Designing a small binder against a DUF7718 domain

The target is a DUF7718 domain-containing protein from an unclassified member of the Spirochaetota. The binder covers a surface made mostly of one long target strand, L7 to F17, which mixes greasy residues (I8, F14, I16) with charged ones (E11, R12, D13). Beside it lies part of a target helix, with V89, N90, I93 and R97 facing the binder.

Target sequence: MSKRKGLIVPERDFIIFINEMTRLFVYFNYNKTELLNFVVKLEIYFMNKWTEIERYDCYHSVVHKDILNKKGEKIRTVSYPLVDQKSGVNFAINDFRENHEIYIWRFLNEKQ

The starting binder is a 71-residue minibinder that meets this surface with two elements. Its first helix lies over R12, F14 and the target helix, while its third strand runs alongside the target strand, joined to it by a series of backbone hydrogen bonds.

Starting binder sequence: MSEKELKLLESVLEVARFVFELFADEKVTLKNISLDKEDDEPFATATIRIRTDNGDIRISITARLKERLEN

In silico complex, binder last:
């Protein structure tokens, strides 16, 4: 009677600590050799907790970045339709590595 | 080593390979590979250190097993 049990699959993430107050959270999900989805979050340690300030993902097979305010609300979305989904994780990680100081300044200096 | 634990270790190494390719021009060290348990569920972790001209970057990898329905 154990027919039709679900597959046991690995779920995995990694965290890149840029510095003690800034990190990238990276999650991706494969079905064997095919990337199904990914999330890359830029997080800062803010008011005693790790706080997401911008996030990439690839819903509807389009890479996009959500920009968040201090309440955790999405205030802007930027779409990257020319970024290949397979390259999206690298694109997102490189954007945050290169530009995190600009994004942190934006987050801290917005009123909400 | 159980089949679950082997699969977790393989998953950590797959993530580590991705990280090595992402930071191919840097000095990259993989260390602290371990298998542990949380509520009798095994999981694997590893640490990567990357030495760059602008300082060190630390990467923490975690792999867990999760049952997924095929539908």
């Amino acid at each position: 009677m154990s027919k039709r049990k679900g597959l046991i699959v690995p779920e995995r993430d990694f965290i890149i600590f840029i510095n003690e107050m800034t990190r990238l959270f990276v999650y991706f999900n494969y079905n064997k050799t095919e990337l199904l989805n990914f999330v890359v979050k830029l997080e800062i340690y803010f008011m005693n907790k790790w706080t997401e300030i911008e996030r990439y993902d690839c819903y509807h097979s389009v890479v996009h970045k959500d920009i968040l305010n201090k309440k955790g609300e999405k205030i802007r979305t930027v779409s990257y339709p020319l970024v290949d989904q397979k390259s999206g994780v690298n694109f997102a990680i490189n954007d945050f590595r290169e530009n995190h100081e600009i994004y942190i300044w934006r987050f801290l200096n917005e009123k909400q | 080593m159980s089949e679950k634990e082997l699969k977790l270790l393989e998953s950590v190494l797959e993530v580590a390979r991705f990280v090595f390719e992402l930071f191919a021009d840097e000095k990259v060290t993989l260390k602290n590979i371990s298998l542990d348990k949380e509520d009798d569920e095994p999981f694997a972790t590893a640490t990567i250190r990357i030495r760059t001209d602008n300082g060190d970057i630390r990467i923490s990898i975690t792999a867990r097993l999760k049952e997924r329905l095929e539908n």

Every structure and every outcome described here is computed; none of it has been measured in a laboratory. Each step tries one change, or a few together, on the best design so far, called the parent. A change is carried forward only if the modelled interface improves.

The first step is I57L, in the binder's third strand. In the parent, I57 makes only slight contact with the target's I16, F17 and R97.

The modelled interface improves, and L57 becomes part of the parent. The leucine now packs against the target's R97, although the binder's L22 loses its contact with I93. The two side chains are equally greasy, so the gain probably comes from leucine's different branching, which may suit the carbon part of the arginine better.

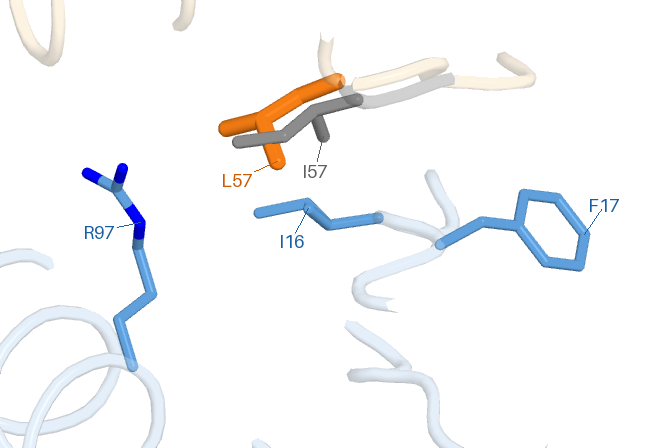
Close-up of I57L, with the old side chain in gray, the new one in orange and the target's I16, F17 and R97 in blue. Dashes in these pictures mark polar contacts in a single prediction; only those that persist from model to model count as bonds in the text.

Next comes F23A, in the loop that follows the binder's first helix. F23 lays its aromatic ring against the target's R97.

With alanine the modelled interface deteriorates, and the parent keeps F23. The model no longer settles on a confident placement for the complex, so new contacts can't be read. Alanine is likely too small to replace the broad surface of the ring.

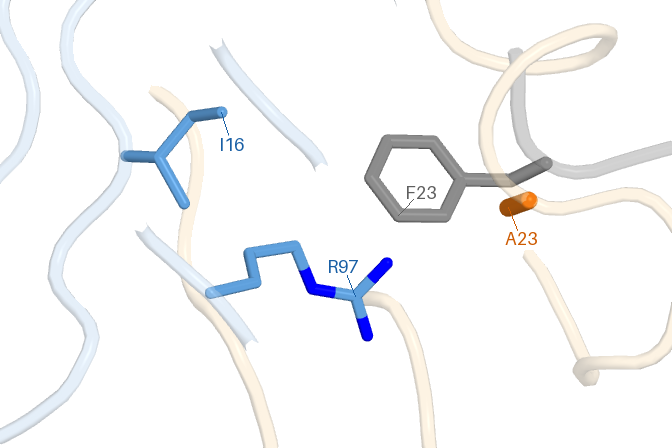
Close-up of F23A with the target's I16 and R97.

The third step, E67L, is near the end of the binder's third strand. E67 rests against the target's G6, and the change swaps a charged side chain for a greasy one.

The modelled interface stays about the same, so the parent is kept. L67 still packs on G6 and adds the target's L7. The extra contact brings no predicted gain, and the contacts alone don't say why.

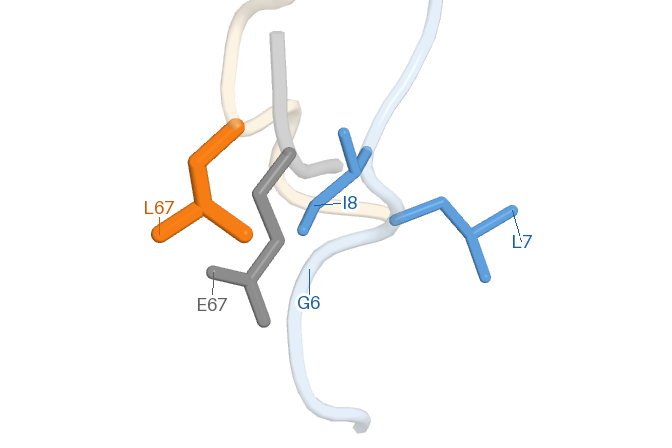
Close-up of E67L with the target's G6, L7 and I8.

F23I returns to the loop position that packs on the target's R97. Isoleucine is greasy like phenylalanine, but smaller and without a ring.

The modelled interface deteriorates sharply, again with no reliable placement of the complex, and F23 stays. Greasiness by itself does not seem to be enough here; the size and flat shape of an aromatic ring probably matter too.

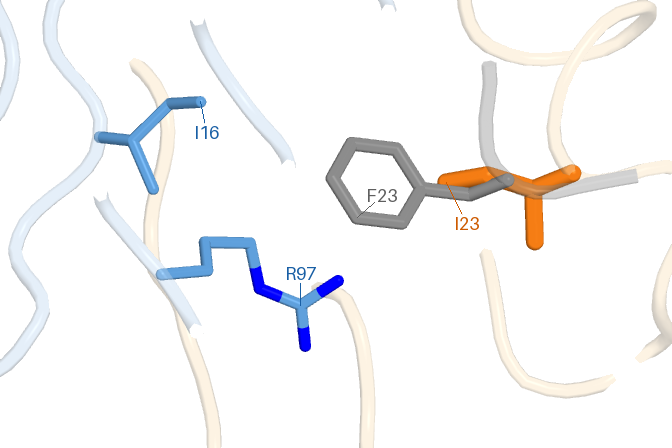
Close-up of F23I, laid onto the parent's pose, with the target's I16 and R97.

S11Y moves to the binder's first helix, where the small S11 sits against the target's P10. Tyrosine offers a large aromatic ring in its place.

This too brings a steep predicted decline, and the model finds no placement it can trust. The parent keeps its serine. A likely reason is bulk: the ring may need more room than there is beside P10.

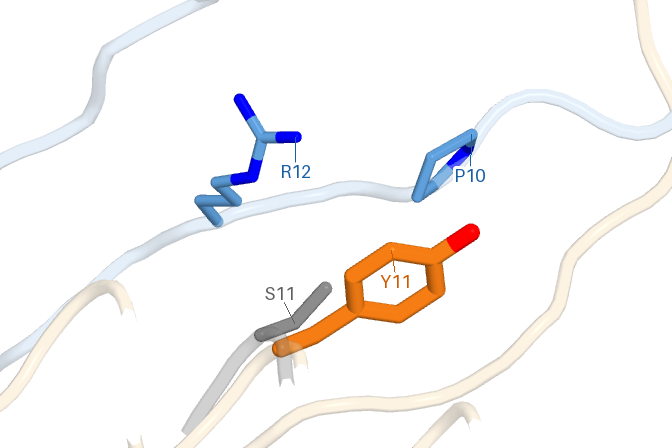
Close-up of S11Y with the target's P10 and R12.

I59V trims a single carbon from a side chain in the middle of the binder's third strand. I59 packs on the target's F14 and I16.

The modelled interface improves, and V59 joins the parent. The valine touches the same two residues, F14 and I16, so the contacts don't explain the gain. What they do show is that the smaller side chain still reaches both neighbors.

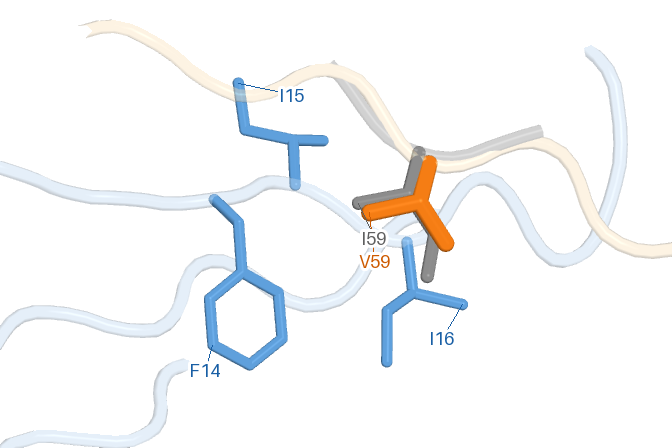
Close-up of I59V with the target's F14, I15 and I16.

V19A is also a trim, this time in the first helix, where V19 packs on the target's F14.

Here the modelled interface deteriorates badly and the pose becomes unreliable, so V19 remains. Alanine probably leaves too little greasy surface against the F14 ring.

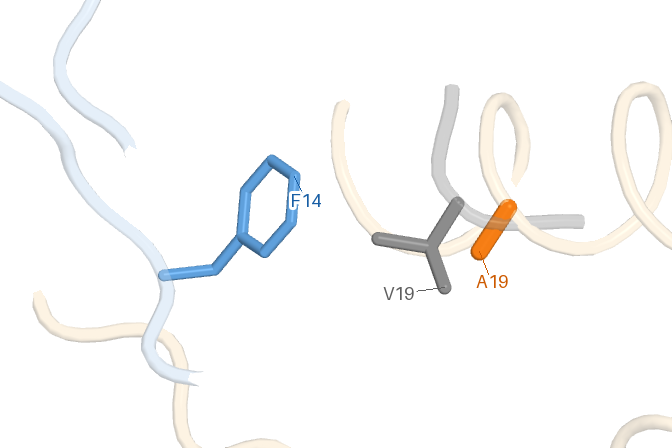
Close-up of V19A, laid onto the parent's pose, with the target's F14.

F23Y keeps the ring at position 23 and adds a hydroxyl group. In the current parent, F23 packs on both I16 and R97 of the target.

The modelled interface deteriorates, and phenylalanine is kept. Y23 still packs on R97 but loses I16, while the binder's L57 gains a contact with R97. The polar hydroxyl may be a poor match for a spot beside greasy I16.

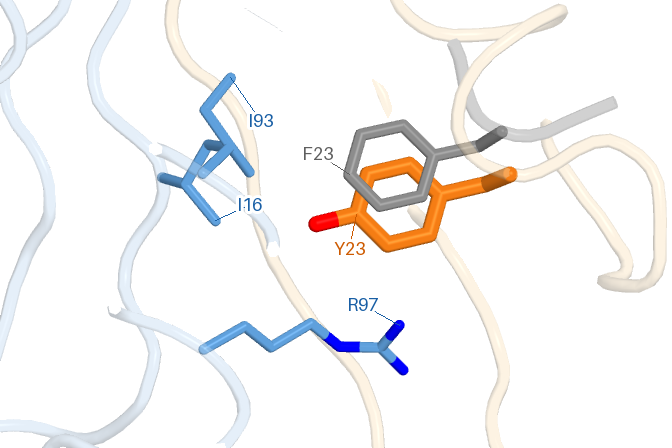
Close-up of F23Y with the target's I16, I93 and R97.

S11T is a much smaller change than the earlier tyrosine: threonine keeps serine's hydroxyl and adds one methyl group. In this parent, S11 packs on the target's P10 and hydrogen-bonds to R12.

The predicted interface is far worse, with no dependable pose, and S11 stays. Since threonine can still hydrogen-bond, the added bulk is the likelier problem, which also fits the result with tyrosine.

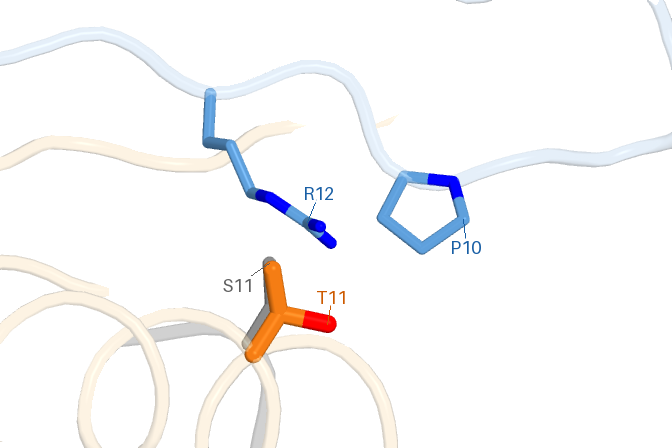
Close-up of S11T, laid onto the parent's pose, with the target's P10 and R12.

The following step pairs F23Y with E67M. F23 packs on the target's I16 and R97, and E67 on its G6 and I8. Methionine replaces the charge at 67 with a long, flexible, greasy chain.

The modelled interface deteriorates, and neither change is kept. Y23 again holds R97 without I16. M67 packs on G6, L7 and I8, and the backbone of the binder's E70 gains a hydrogen bond with the backbone of the target's K5. F23Y alone also did worse, so the tyrosine may account for the result; the effect of E67M is not isolated.

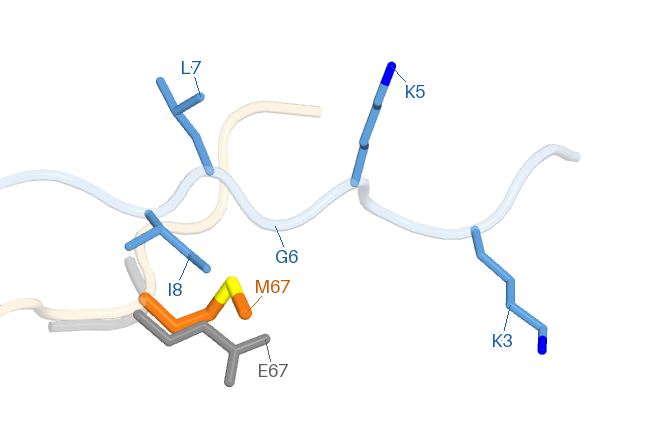
Close-up of E67M, from the F23Y/E67M pair, with the target's K3, K5, G6, L7 and I8.

K7L/I61P changes both binding elements at once. K7, in the first helix, uses its side chain to hydrogen-bond to the backbone of the target's I8. I61, in the third strand, packs on F14.

The modelled interface improves by a large margin, and both changes enter the parent. L7 has no steady contact with the target, while P61 still packs on F14. Elsewhere, the binder's L22 gains F14 and S11 loses its hydrogen bond to R12. Proline cannot donate a backbone hydrogen bond, but I61 had none with the target to lose, which may be why it is tolerated. How the gain divides between the two changes is unknown.

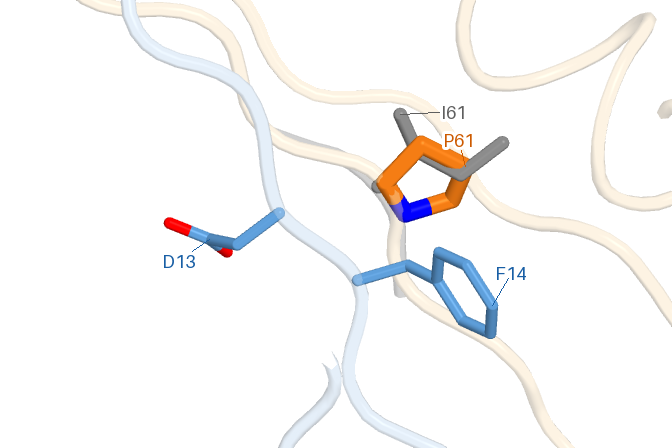
Close-up of I61P, from the K7L/I61P pair, with the target's D13 and F14.

S60K sits next door in the third strand. S60 joins the target's I15 through a backbone hydrogen bond, and its short side chain makes no notable contact.

The modelled interface improves, and K60 is carried forward. The backbone bond to I15 remains, and the lysine now also packs on the target's F17. The likely benefit is its long carbon chain, which can cover part of the aromatic ring.

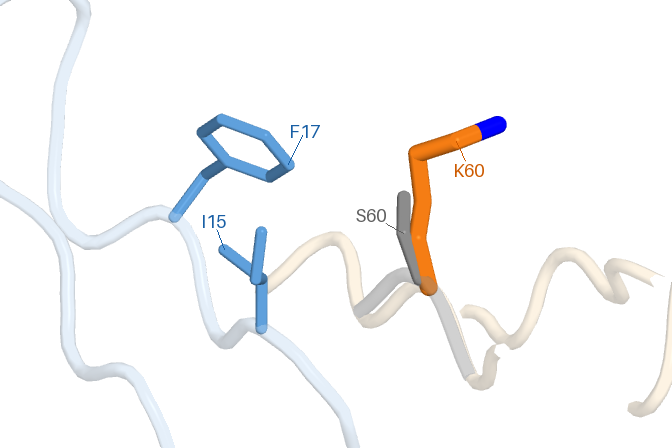
Close-up of S60K with the target's I15 and F17.

E67D/L69G works at the far end of the same strand and the loop after it. E67 packs on the target's G6 and I8, while L69 only grazes R4 and G6.

The modelled interface deteriorates, and the parent is unchanged. D67 has only light contact with G6, L7 and I8, and G69 only light contact with G6, though the binder's R68 gains L7. Both new side chains are smaller, which probably thins the contact, but the pair doesn't show which change matters more.

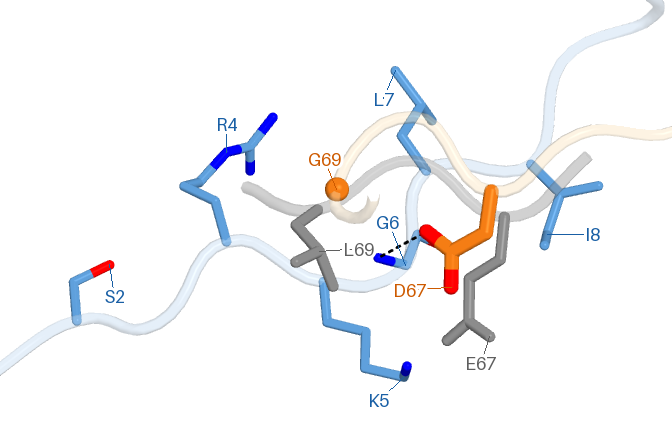
Close-up of E67D/L69G with the target's S2, R4, K5, G6, L7 and I8.

R68Q removes a positive charge between those two positions. R68 has a backbone hydrogen bond with the target's L7, and its side chain packs on V9.

The outcome is essentially level, so arginine stays. Q68 keeps both contacts, which suggests that the charge itself contributes little here.

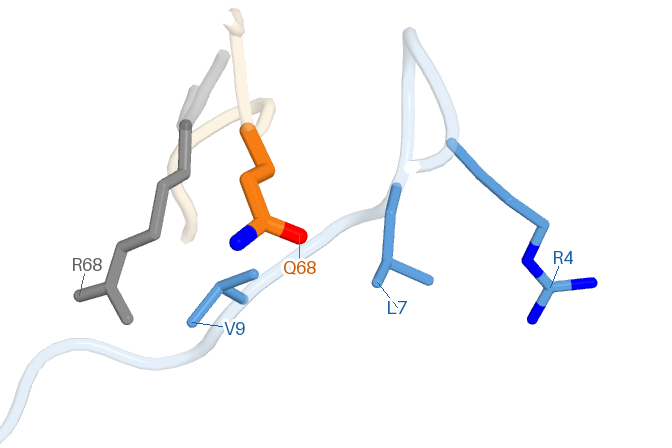
Close-up of R68Q with the target's R4, L7 and V9.

E67D is now tried alone. Aspartate carries the same charge as glutamate on a chain one carbon shorter, at the position that packs on the target's G6 and I8.

The modelled interface deteriorates, and E67 is kept. D67 only brushes L7 and I8. With the charge unchanged, the shorter reach is the probable cause, and this change is enough to do harm without L69G.

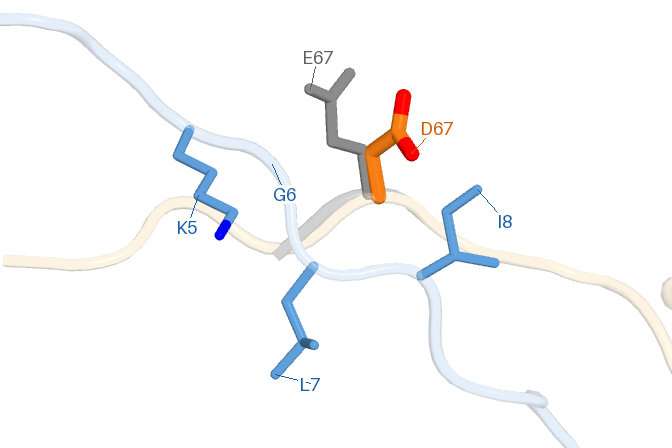
Close-up of E67D with the target's K5, G6, L7 and I8.

E14A concerns the first helix, where E14 forms a salt bridge with the target's R12 and a hydrogen bond to Y30.

The modelled interface deteriorates, and the glutamate stays. A14 has no steady contact with the target. Alanine has neither the charge to pair with R12 nor a polar group to offer Y30, which is the likely reason.

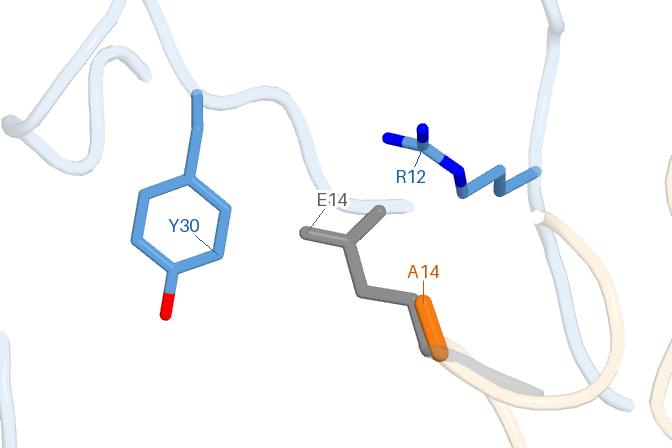
Close-up of E14A with the target's R12 and Y30.

The best design overall is therefore the parent that came out of S60K. It carries K7L, I57L, I59V, S60K and I61P, and its modelled interface is far better than that of the starting binder.

Best binder sequence: MSEKELLLLESVLEVARFVFELFADEKVTLKNISLDKEDDEPFATATIRIRTDNGDLRVKPTARLKERLEN

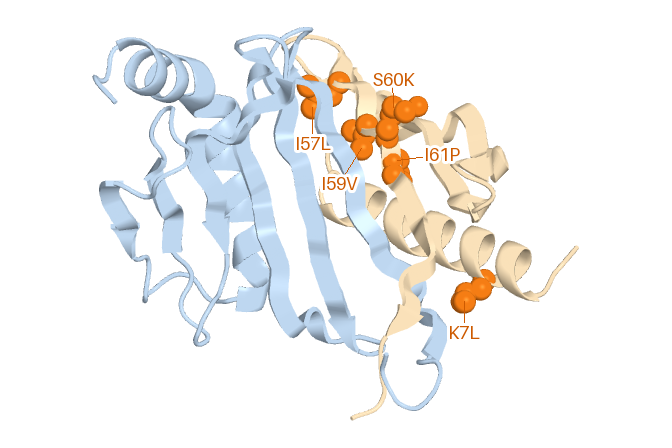
The whole complex, with the target in pale blue, the binder in pale orange and the side chains that differ from the starting binder as orange spheres.

What does this target want from a binder? The predictions favor a strand laid along L7 to F17, held by backbone hydrogen bonds from binder positions 58, 60, 62, 64, 66 and 68. Around that frame, the side chains have distinct jobs.

Over the target's F14, the binder needs greasy side chains. V19 should not shrink to alanine, while valine is favored over isoleucine at 59. Near I16 and R97, position 23 calls for phenylalanine: alanine, isoleucine and tyrosine all do worse. Leucine is favored over isoleucine at 57, and a long lysine at 60 can cover F17.

Facing R12 and Y30, position 14 should keep its acidic glutamate. Beside P10, position 11 should stay as small as serine, since even threonine is heavily penalized. At 67, glutamate's length matters more clearly than its charge: aspartate does worse, leucine about equally well, and methionine was never tested alone. Position 68 accepts arginine or glutamine.

K7L and I61P are favored as a pair, with their separate contributions unresolved. The things to avoid are extra bulk at 11, lost greasy surface at 19, anything but phenylalanine among the options tried at 23, and loss of the acid at 14.